Side-chain preferences of a nanobody designed against a stringent starvation protein A homolog

The surface covered by the nanobody lay in the N-terminal part of its target, a stringent starvation protein A homolog from Pseudomonadota. It comprised several strands, an adjacent helix and nearby loops, and was contacted mainly by the binder's second and third complementarity-determining regions (CDR2 and CDR3).

The target sequence was: MSLPILYSYWRSSASYRVRIALALKGIAYENHPISLINDEQKSTAYLAQNPQGFVPTFITATGEILTQSIAIIEYLEEIQPHPALLPTKAGKAAHCRAIAQIIACDIHPLNNLRVLKKLTRELCISDTAKNEWYAHWIYQGFTAIEALLPTILTDGPMSMGDTPGYLECFLIPQIYNAKRFNLDLSPYPILTQLYTVALNHSAIQAAHPDKQSDCPPK

The starting nanobody was: QVQLQESGGGLVQAGGSLTLSCAVSGLTFSDYNMGWFRQAPGKEREFVAAIIAVGNPTYYTDSVKGRFTISRDNAKNTVFLQMNSLKPEDTAVYYCAALRARPGTSLVDPDDYDYWGQGTQVTVSS

This is the structural model for those sequences.
Amino acid sequence: MSLPILYSYWRSSASYRVRIALALKGIAYENHPISLINDEQKSTAYLAQNPQGFVPTFITATGEILTQSIAIIEYLEEIQPHPALLPTKAGKAAHCRAIAQIIACDIHPLNNLRVLKKLTRELCISDTAKNEWYAHWIYQGFTAIEALLPTILTDGPMSMGDTPGYLECFLIPQIYNAKRFNLDLSPYPILTQLYTVALNHSAIQAAHPDKQSDCPPK
Amino acid sequence: QVQLQESGGGLVQAGGSLTLSCAVSGLTFSDYNMGWFRQAPGKEREFVAAIIAVGNPTYYTDSVKGRFTISRDNAKNTVFLQMNSLKPEDTAVYYCAALRARPGTSLVDPDDYDYWGQGTQVTVSS
Repeated sequence: MSLPILYSYWRSSASYRVRIALALKGIAYENHPISLINDEQKSTAYLAQNPQGFVPTFITATGEILTQSIAIIEYLEEIQPHPALLPTKAGKAAHCRAIAQIIACDIHPLNNLRVLKKLTRELCISDTAKNEWYAHWIYQGFTAIEALLPTILTDGPMSMGDTPGYLECFLIPQIYNAKRFNLDLSPYPILTQLYTVALNHSAIQAAHPDKQSDCPPK
Repeated sequence: QVQLQESGGGLVQAGGSLTLSCAVSGLTFSDYNMGWFRQAPGKEREFVAAIIAVGNPTYYTDSVKGRFTISRDNAKNTVFLQMNSLKPEDTAVYYCAALRARPGTSLVDPDDYDYWGQGTQVTVSS
């Protein structure tokens, strides 16, 4: 069998989610960069694979074309149940998914580059207003996540005890973005501690944007 | 109208090589994933190889990996299958196929492909 393929951009939050999941599963893959700076996601061939024109697009080991980071990660969990990304108790698994959905549904879609460009270029808001928009949605979501994390972090510092899981696939990229925007995360000590611990895990390190072939040299 | 036309088949001894070509007209070639399938007598059509339009990554079935190479030339609207180290088990009619990719389709599922060539016979003698 050929390796599965991930069409990704190194700084894309949604691409980072899938890279973490692949690394946690120990699944080797070919990375094919799609430059969002050069609008490669808008080519007719790419739009055929991914009509939304987003990264990532994942082509499975059997050649199926999958889009949307949630759908891709759920597919990976289904085809390779071990190591598990979710707890076996249904209620705890639902809580992990709820935090992931706060990020994927209520933070990231409002703060994605395409939305920020619409706000500044077409709706003509100031850079100050754009930065306040970006911070607002992260703070709203992180306040809820901080309150929810203690009910999940009962068996260790991360959602799967001593290892990251489904929750971290979404949370780590969002915290990375918040730090890149110099947001003050001091109100969120539980979330910050989780981030610090997770960054020491080899899967999180391997998936890190700085390790990707399309990351510019420093 | 879309046409796919395979060429390069024939009789070859085990251990030999052949290059198949497939000339494609009537579509925007650079937007299509291209595949090769084969069908031996009395068997179902099976996936051999595919090359994906975006960035030209390649897929192979396990039995041909390392021996066969798929490539494409978008300027000539042509896809190729270089077959090396041929075995009698490779004897089949080889078909070129085109897939306008979309979510939910599979490179290995012949039912997902939009257009097919007429096939070219490859016979590998022992």

Residues were numbered sequentially along each chain, without an antibody numbering scheme. Each variant was compared with the parent sequence, meaning the best design up to that point. All structures and effects described here were predicted by computation, and none was checked in the laboratory.

The first variant carried G55N in CDR2, where glycine had only grazed target His32. The change was predicted to boost binding and was kept. Asn55 lay against His32 and hydrogen-bonded to the backbone of target Pro33. Placing a side chain against this strand probably outweighed the accompanying loss of CDR3 contacts with target Ile65 and Thr62.

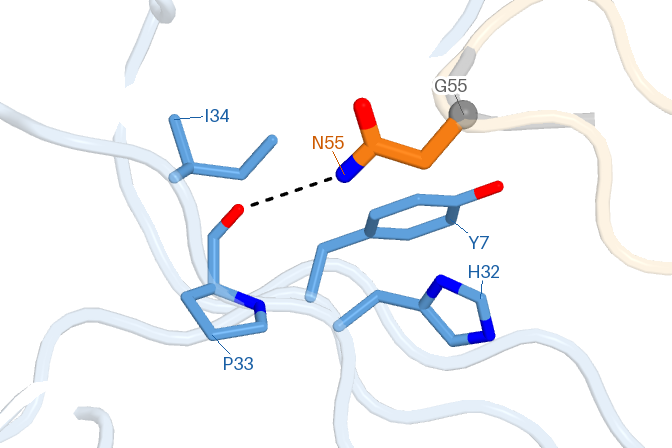
G55N is shown with the old residue in gray, the new side chain in orange, and target Tyr7, His32, Pro33 and Ile34 in blue. Each close-up shows one of several predicted models, with close polar atoms joined by dashes; the text goes by what most predictions agree on, which may be fewer bonds.

In CDR3, P103F replaced a proline that rested on target Gln49 and Pro51. Predicted affinity was far lower, and proline stayed. Phenylalanine gave up both contacts and only brushed target Ala48, Ile65 and Thr67, suggesting that its large ring could not settle where the compact proline had.

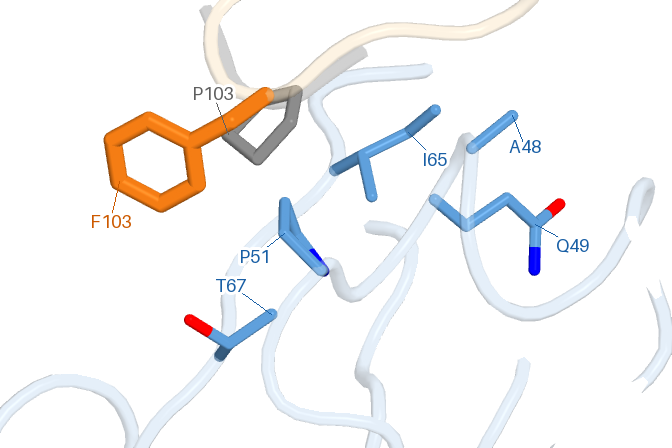
P103F is shown with target Ala48, Gln49, Pro51, Ile65 and Thr67.

N55D altered the asparagine that touched target His32 and bonded to the Pro33 backbone. This was predicted to be neutral, and Asn55 was retained. Aspartate still lay against His32 and now hydrogen-bonded to it instead of Pro33. One polar interaction seemed able to replace another, provided that His32 remained covered.

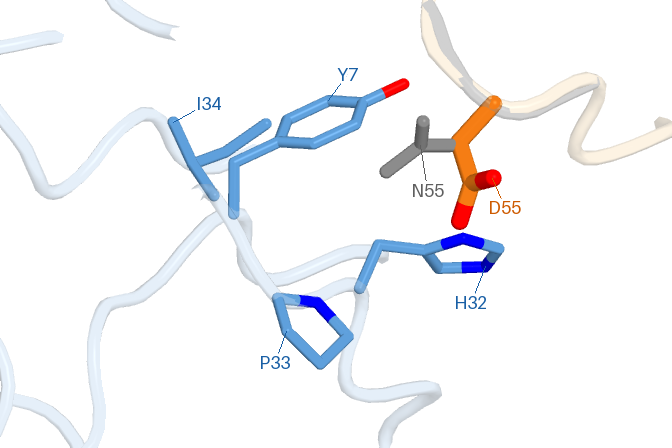
N55D appears beside target Tyr7, His32, Pro33 and Ile34.

With P103Y, tyrosine took the place of the proline against target Gln49 and Pro51. It was predicted to diminish binding greatly and was discarded. Tyr103 reached target Pro51, Leu66 and Thr67 and made a backbone hydrogen bond with Ala48. However, binder Asp31 and Ser106 lost their hydrogen bonds to target Thr44 and Thr62, and binder Arg100 left Ala48. Accommodating the ring apparently disturbed the wider interface.

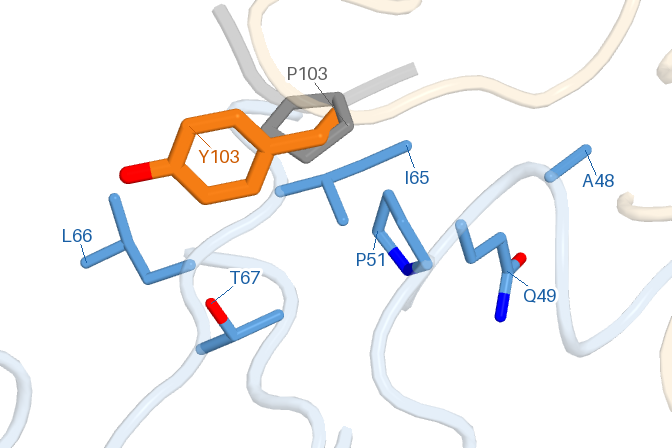
P103Y is drawn among target Ala48, Gln49, Pro51, Ile65, Leu66 and Thr67.

V54I enlarged a CDR2 valine that sat among target Tyr7, Ala45, Tyr46 and Gln49, its backbone hydrogen-bonded to Tyr7. The change was predicted to be deleterious and was not adopted. Isoleucine kept the same partners, while binder Asn55 lost its bond to target Pro33 and binder Gly104 regained one to target Ile65. These contacts offered no clear explanation, although the space between strand and helix may have been tight for an extra carbon.

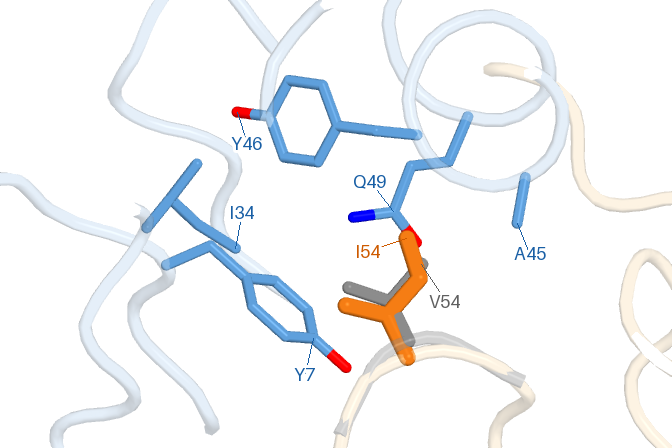
V54I is shown with target Tyr7, Ile34, Ala45, Tyr46 and Gln49.

I52V shortened a CDR2 side chain that leaned on target Ile59. Predicted affinity was higher, and this variant became the parent sequence. Valine preserved the Ile59 contact. In CDR3, Gly104 recovered its backbone bond with target Ile65, and Ser106 and Val108 came against target Glu64 and Thr62, respectively. The smaller hydrophobic residue may have let that loop sit closer.

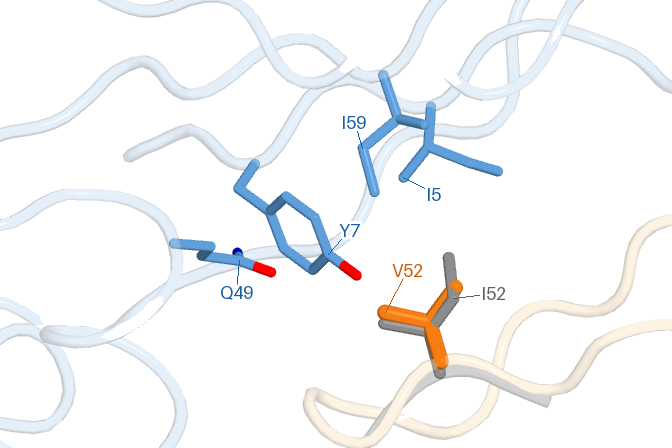
I52V appears with target Ile5, Tyr7, Gln49 and Ile59.

R102G removed a CDR3 arginine side chain from a position in marginal contact with target Ala48 and Ile65. Predicted affinity was essentially unchanged, and arginine remained. Glycine only skimmed the same residues and Gln49, so the long, charged side chain probably contributed little.

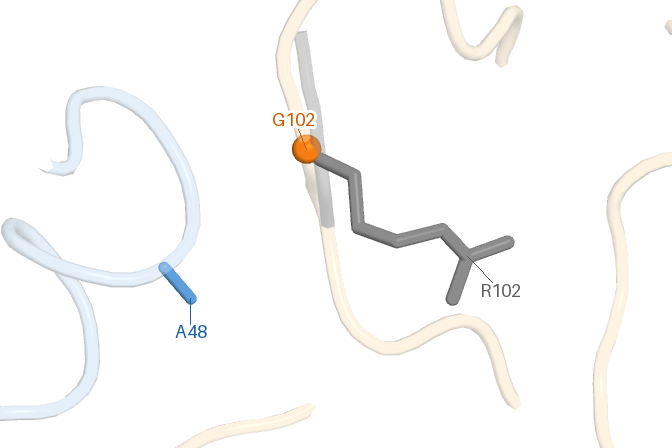
R102G is drawn beside target Ala48.

V54L put leucine in place of the valine surrounded by target Tyr7, Ala45, Tyr46 and Gln49. This change was predicted to be strongly deleterious and was dropped. Leucine no longer touched Ala45, binder Asp31 lost its hold on target Thr44, and binder Ser106 parted from target Glu64. Branching farther from the backbone than valine, leucine may have pushed the binder away from the helix.

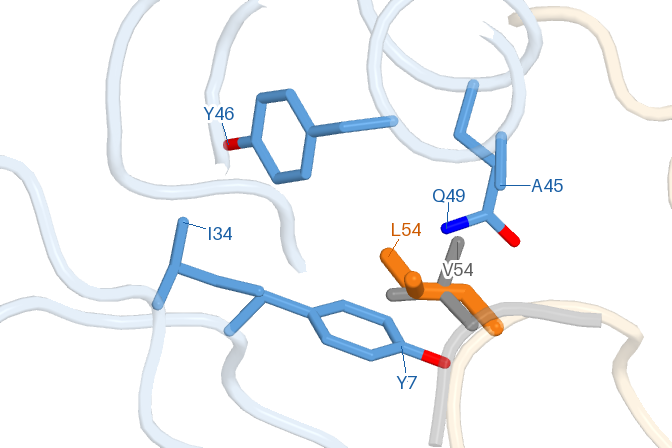
V54L is shown among target Tyr7, Ile34, Ala45, Tyr46 and Gln49.

V54I was then made alongside Val52, with binder Val54 still touching target Tyr7, Ala45, Tyr46 and Gln49. It was again predicted to diminish binding, so valine stayed. Isoleucine lost the Gln49 contact this time. Both larger aliphatic residues had thus fared worse, consistent with a site of limited size.

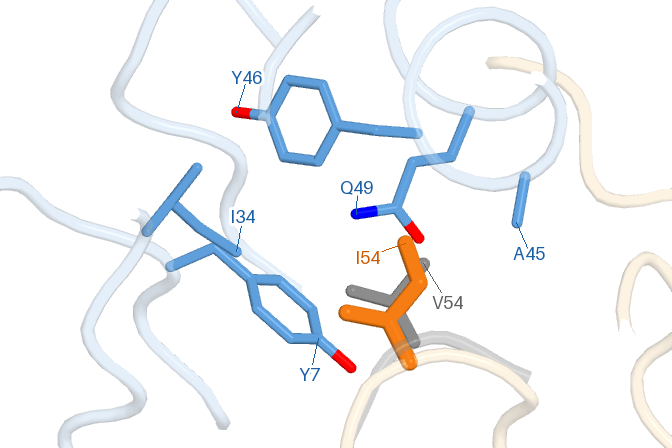
V54I appears with target Tyr7, Ile34, Ala45, Tyr46 and Gln49.

N55G restored the starting glycine where asparagine engaged target His32 and Pro33. Predicted affinity was much lower, and Asn55 was kept. Only a glancing contact with His32 survived. Since asparagine and aspartate had performed alike, covering the histidine probably mattered more than the particular bond to Pro33.

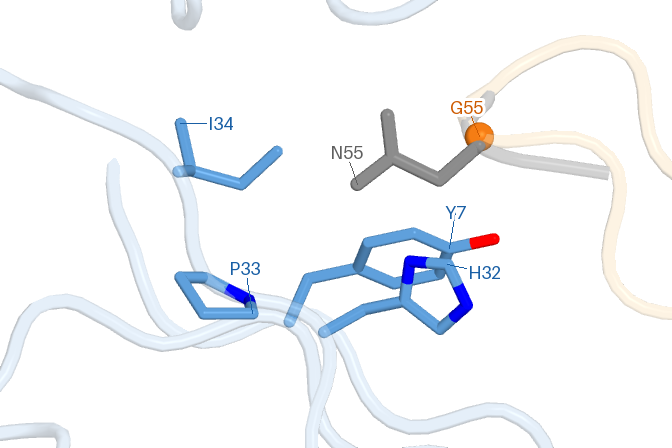
N55G is drawn with target Tyr7, His32, Pro33 and Ile34.

A101G removed the methyl group of a CDR3 alanine lying against target Gln49. The change was predicted to be beneficial and was carried forward. Glycine made only faint contact with target Ala48, Gln49 and Ile65, but other binder residues changed partners. Val54 and Pro103 left Gln49, Pro103 reached target Thr67, and Asn33 of CDR1 gained a hydrogen bond to Gln49. Removing the methyl may have given the glutamine's amide room to find a polar partner.

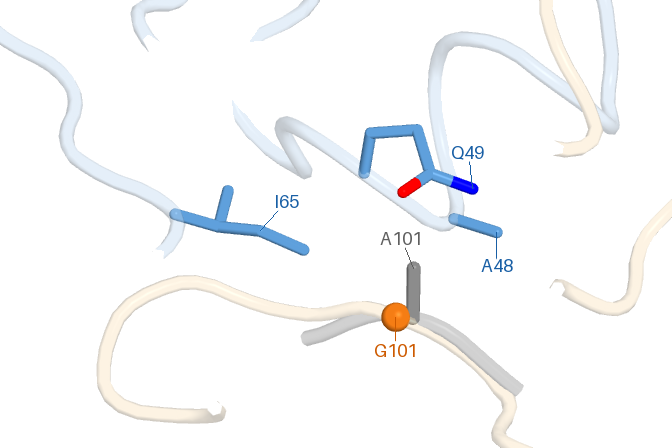
A101G is shown beside target Ala48, Gln49 and Ile65.

In this new parent sequence, R102G replaced an arginine that lightly touched target Ala48, Gln49 and Ile65. The effect was once more predicted to be neutral, and the change was not adopted. The backbones of binder Gly102 and Arg100 gained hydrogen bonds to target Ala48 and Gln49, respectively. Any benefit may have been offset by the flexibility of consecutive glycines.

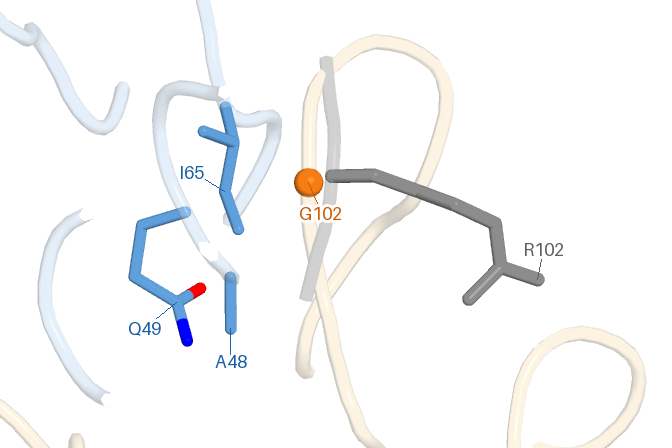
R102G appears with target Ala48, Gln49 and Ile65.

L107I altered a CDR3 leucine that lay on target Gly63 and shared a backbone hydrogen bond with it. Binding was predicted to be about the same, and leucine remained. Isoleucine kept both interactions, suggesting that side-chain branching mattered little here.

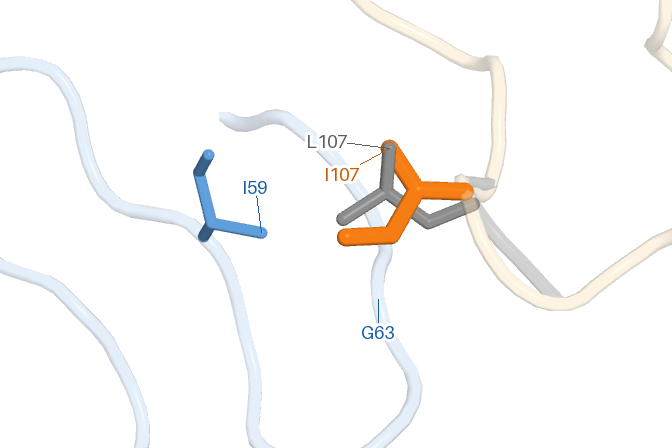
L107I is drawn beside target Ile59 and Gly63.

T105V exchanged a hydroxyl for a methyl on a CDR3 residue whose backbone paired with that of target Ile65. This was predicted to be neutral, leaving threonine in place. The hydrogen bond persisted with valine, presumably because it required only main-chain atoms.

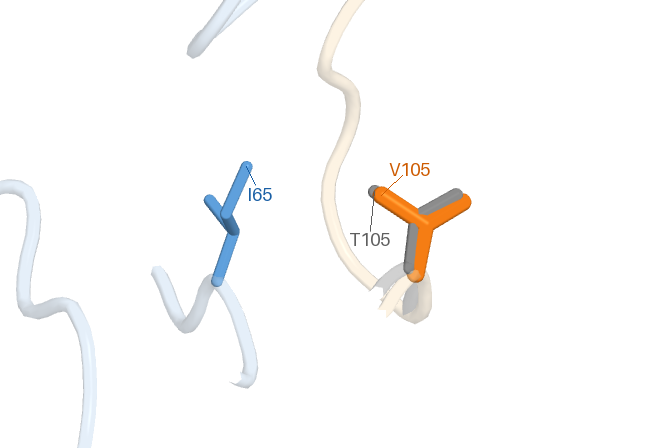
T105V is shown with target Ile65.

The best design overall combined G55N, I52V and A101G. Its predicted affinity was far higher than that of the starting nanobody, and its interface was modelled with confidence.

Its sequence was: QVQLQESGGGLVQAGGSLTLSCAVSGLTFSDYNMGWFRQAPGKEREFVAAIVAVNNPTYYTDSVKGRFTISRDNAKNTVFLQMNSLKPEDTAVYYCAALRGRPGTSLVDPDDYDYWGQGTQVTVSS

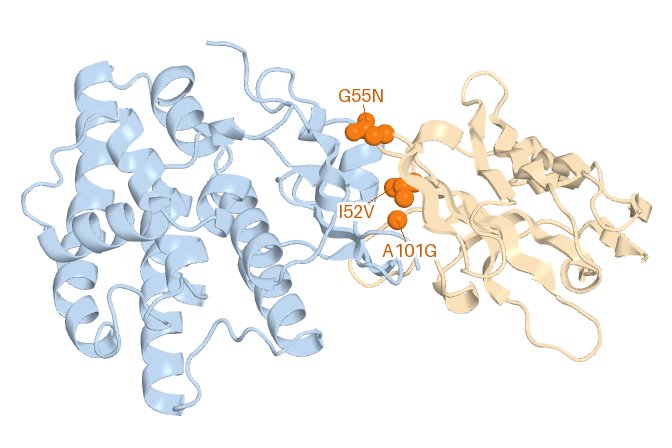
The whole final complex is shown with the target in pale blue, the binder in pale orange, and the side chains that differ from the start as orange spheres.

Taken together, the predictions favored compact, closely fitting side chains against this target. In CDR2, these were Val52 on target Ile59, Val54 between target Tyr7 and the helix, and asparagine or aspartate at position 55 against target His32. In CDR3, they favored proline at 103 beside target Pro51, and glycine at 101, which appeared to let binder Asn33 bond to target Gln49.

Binder residues 104, 105 and 107 held target Ile65 and Gly63 through backbone hydrogen bonds, and the conservative changes tried at 105 and 107 were tolerated, as was glycine at 102. Binder Tyr59 made broad contacts around target Ile5 and Ile59, supported by binder Asp31 on the helix, Pro57 on the strands and framework residues at the target's N-terminus, but these positions were never varied. The predictions argued against aromatic rings at binder position 103, larger aliphatic side chains at 54, and glycine at 55.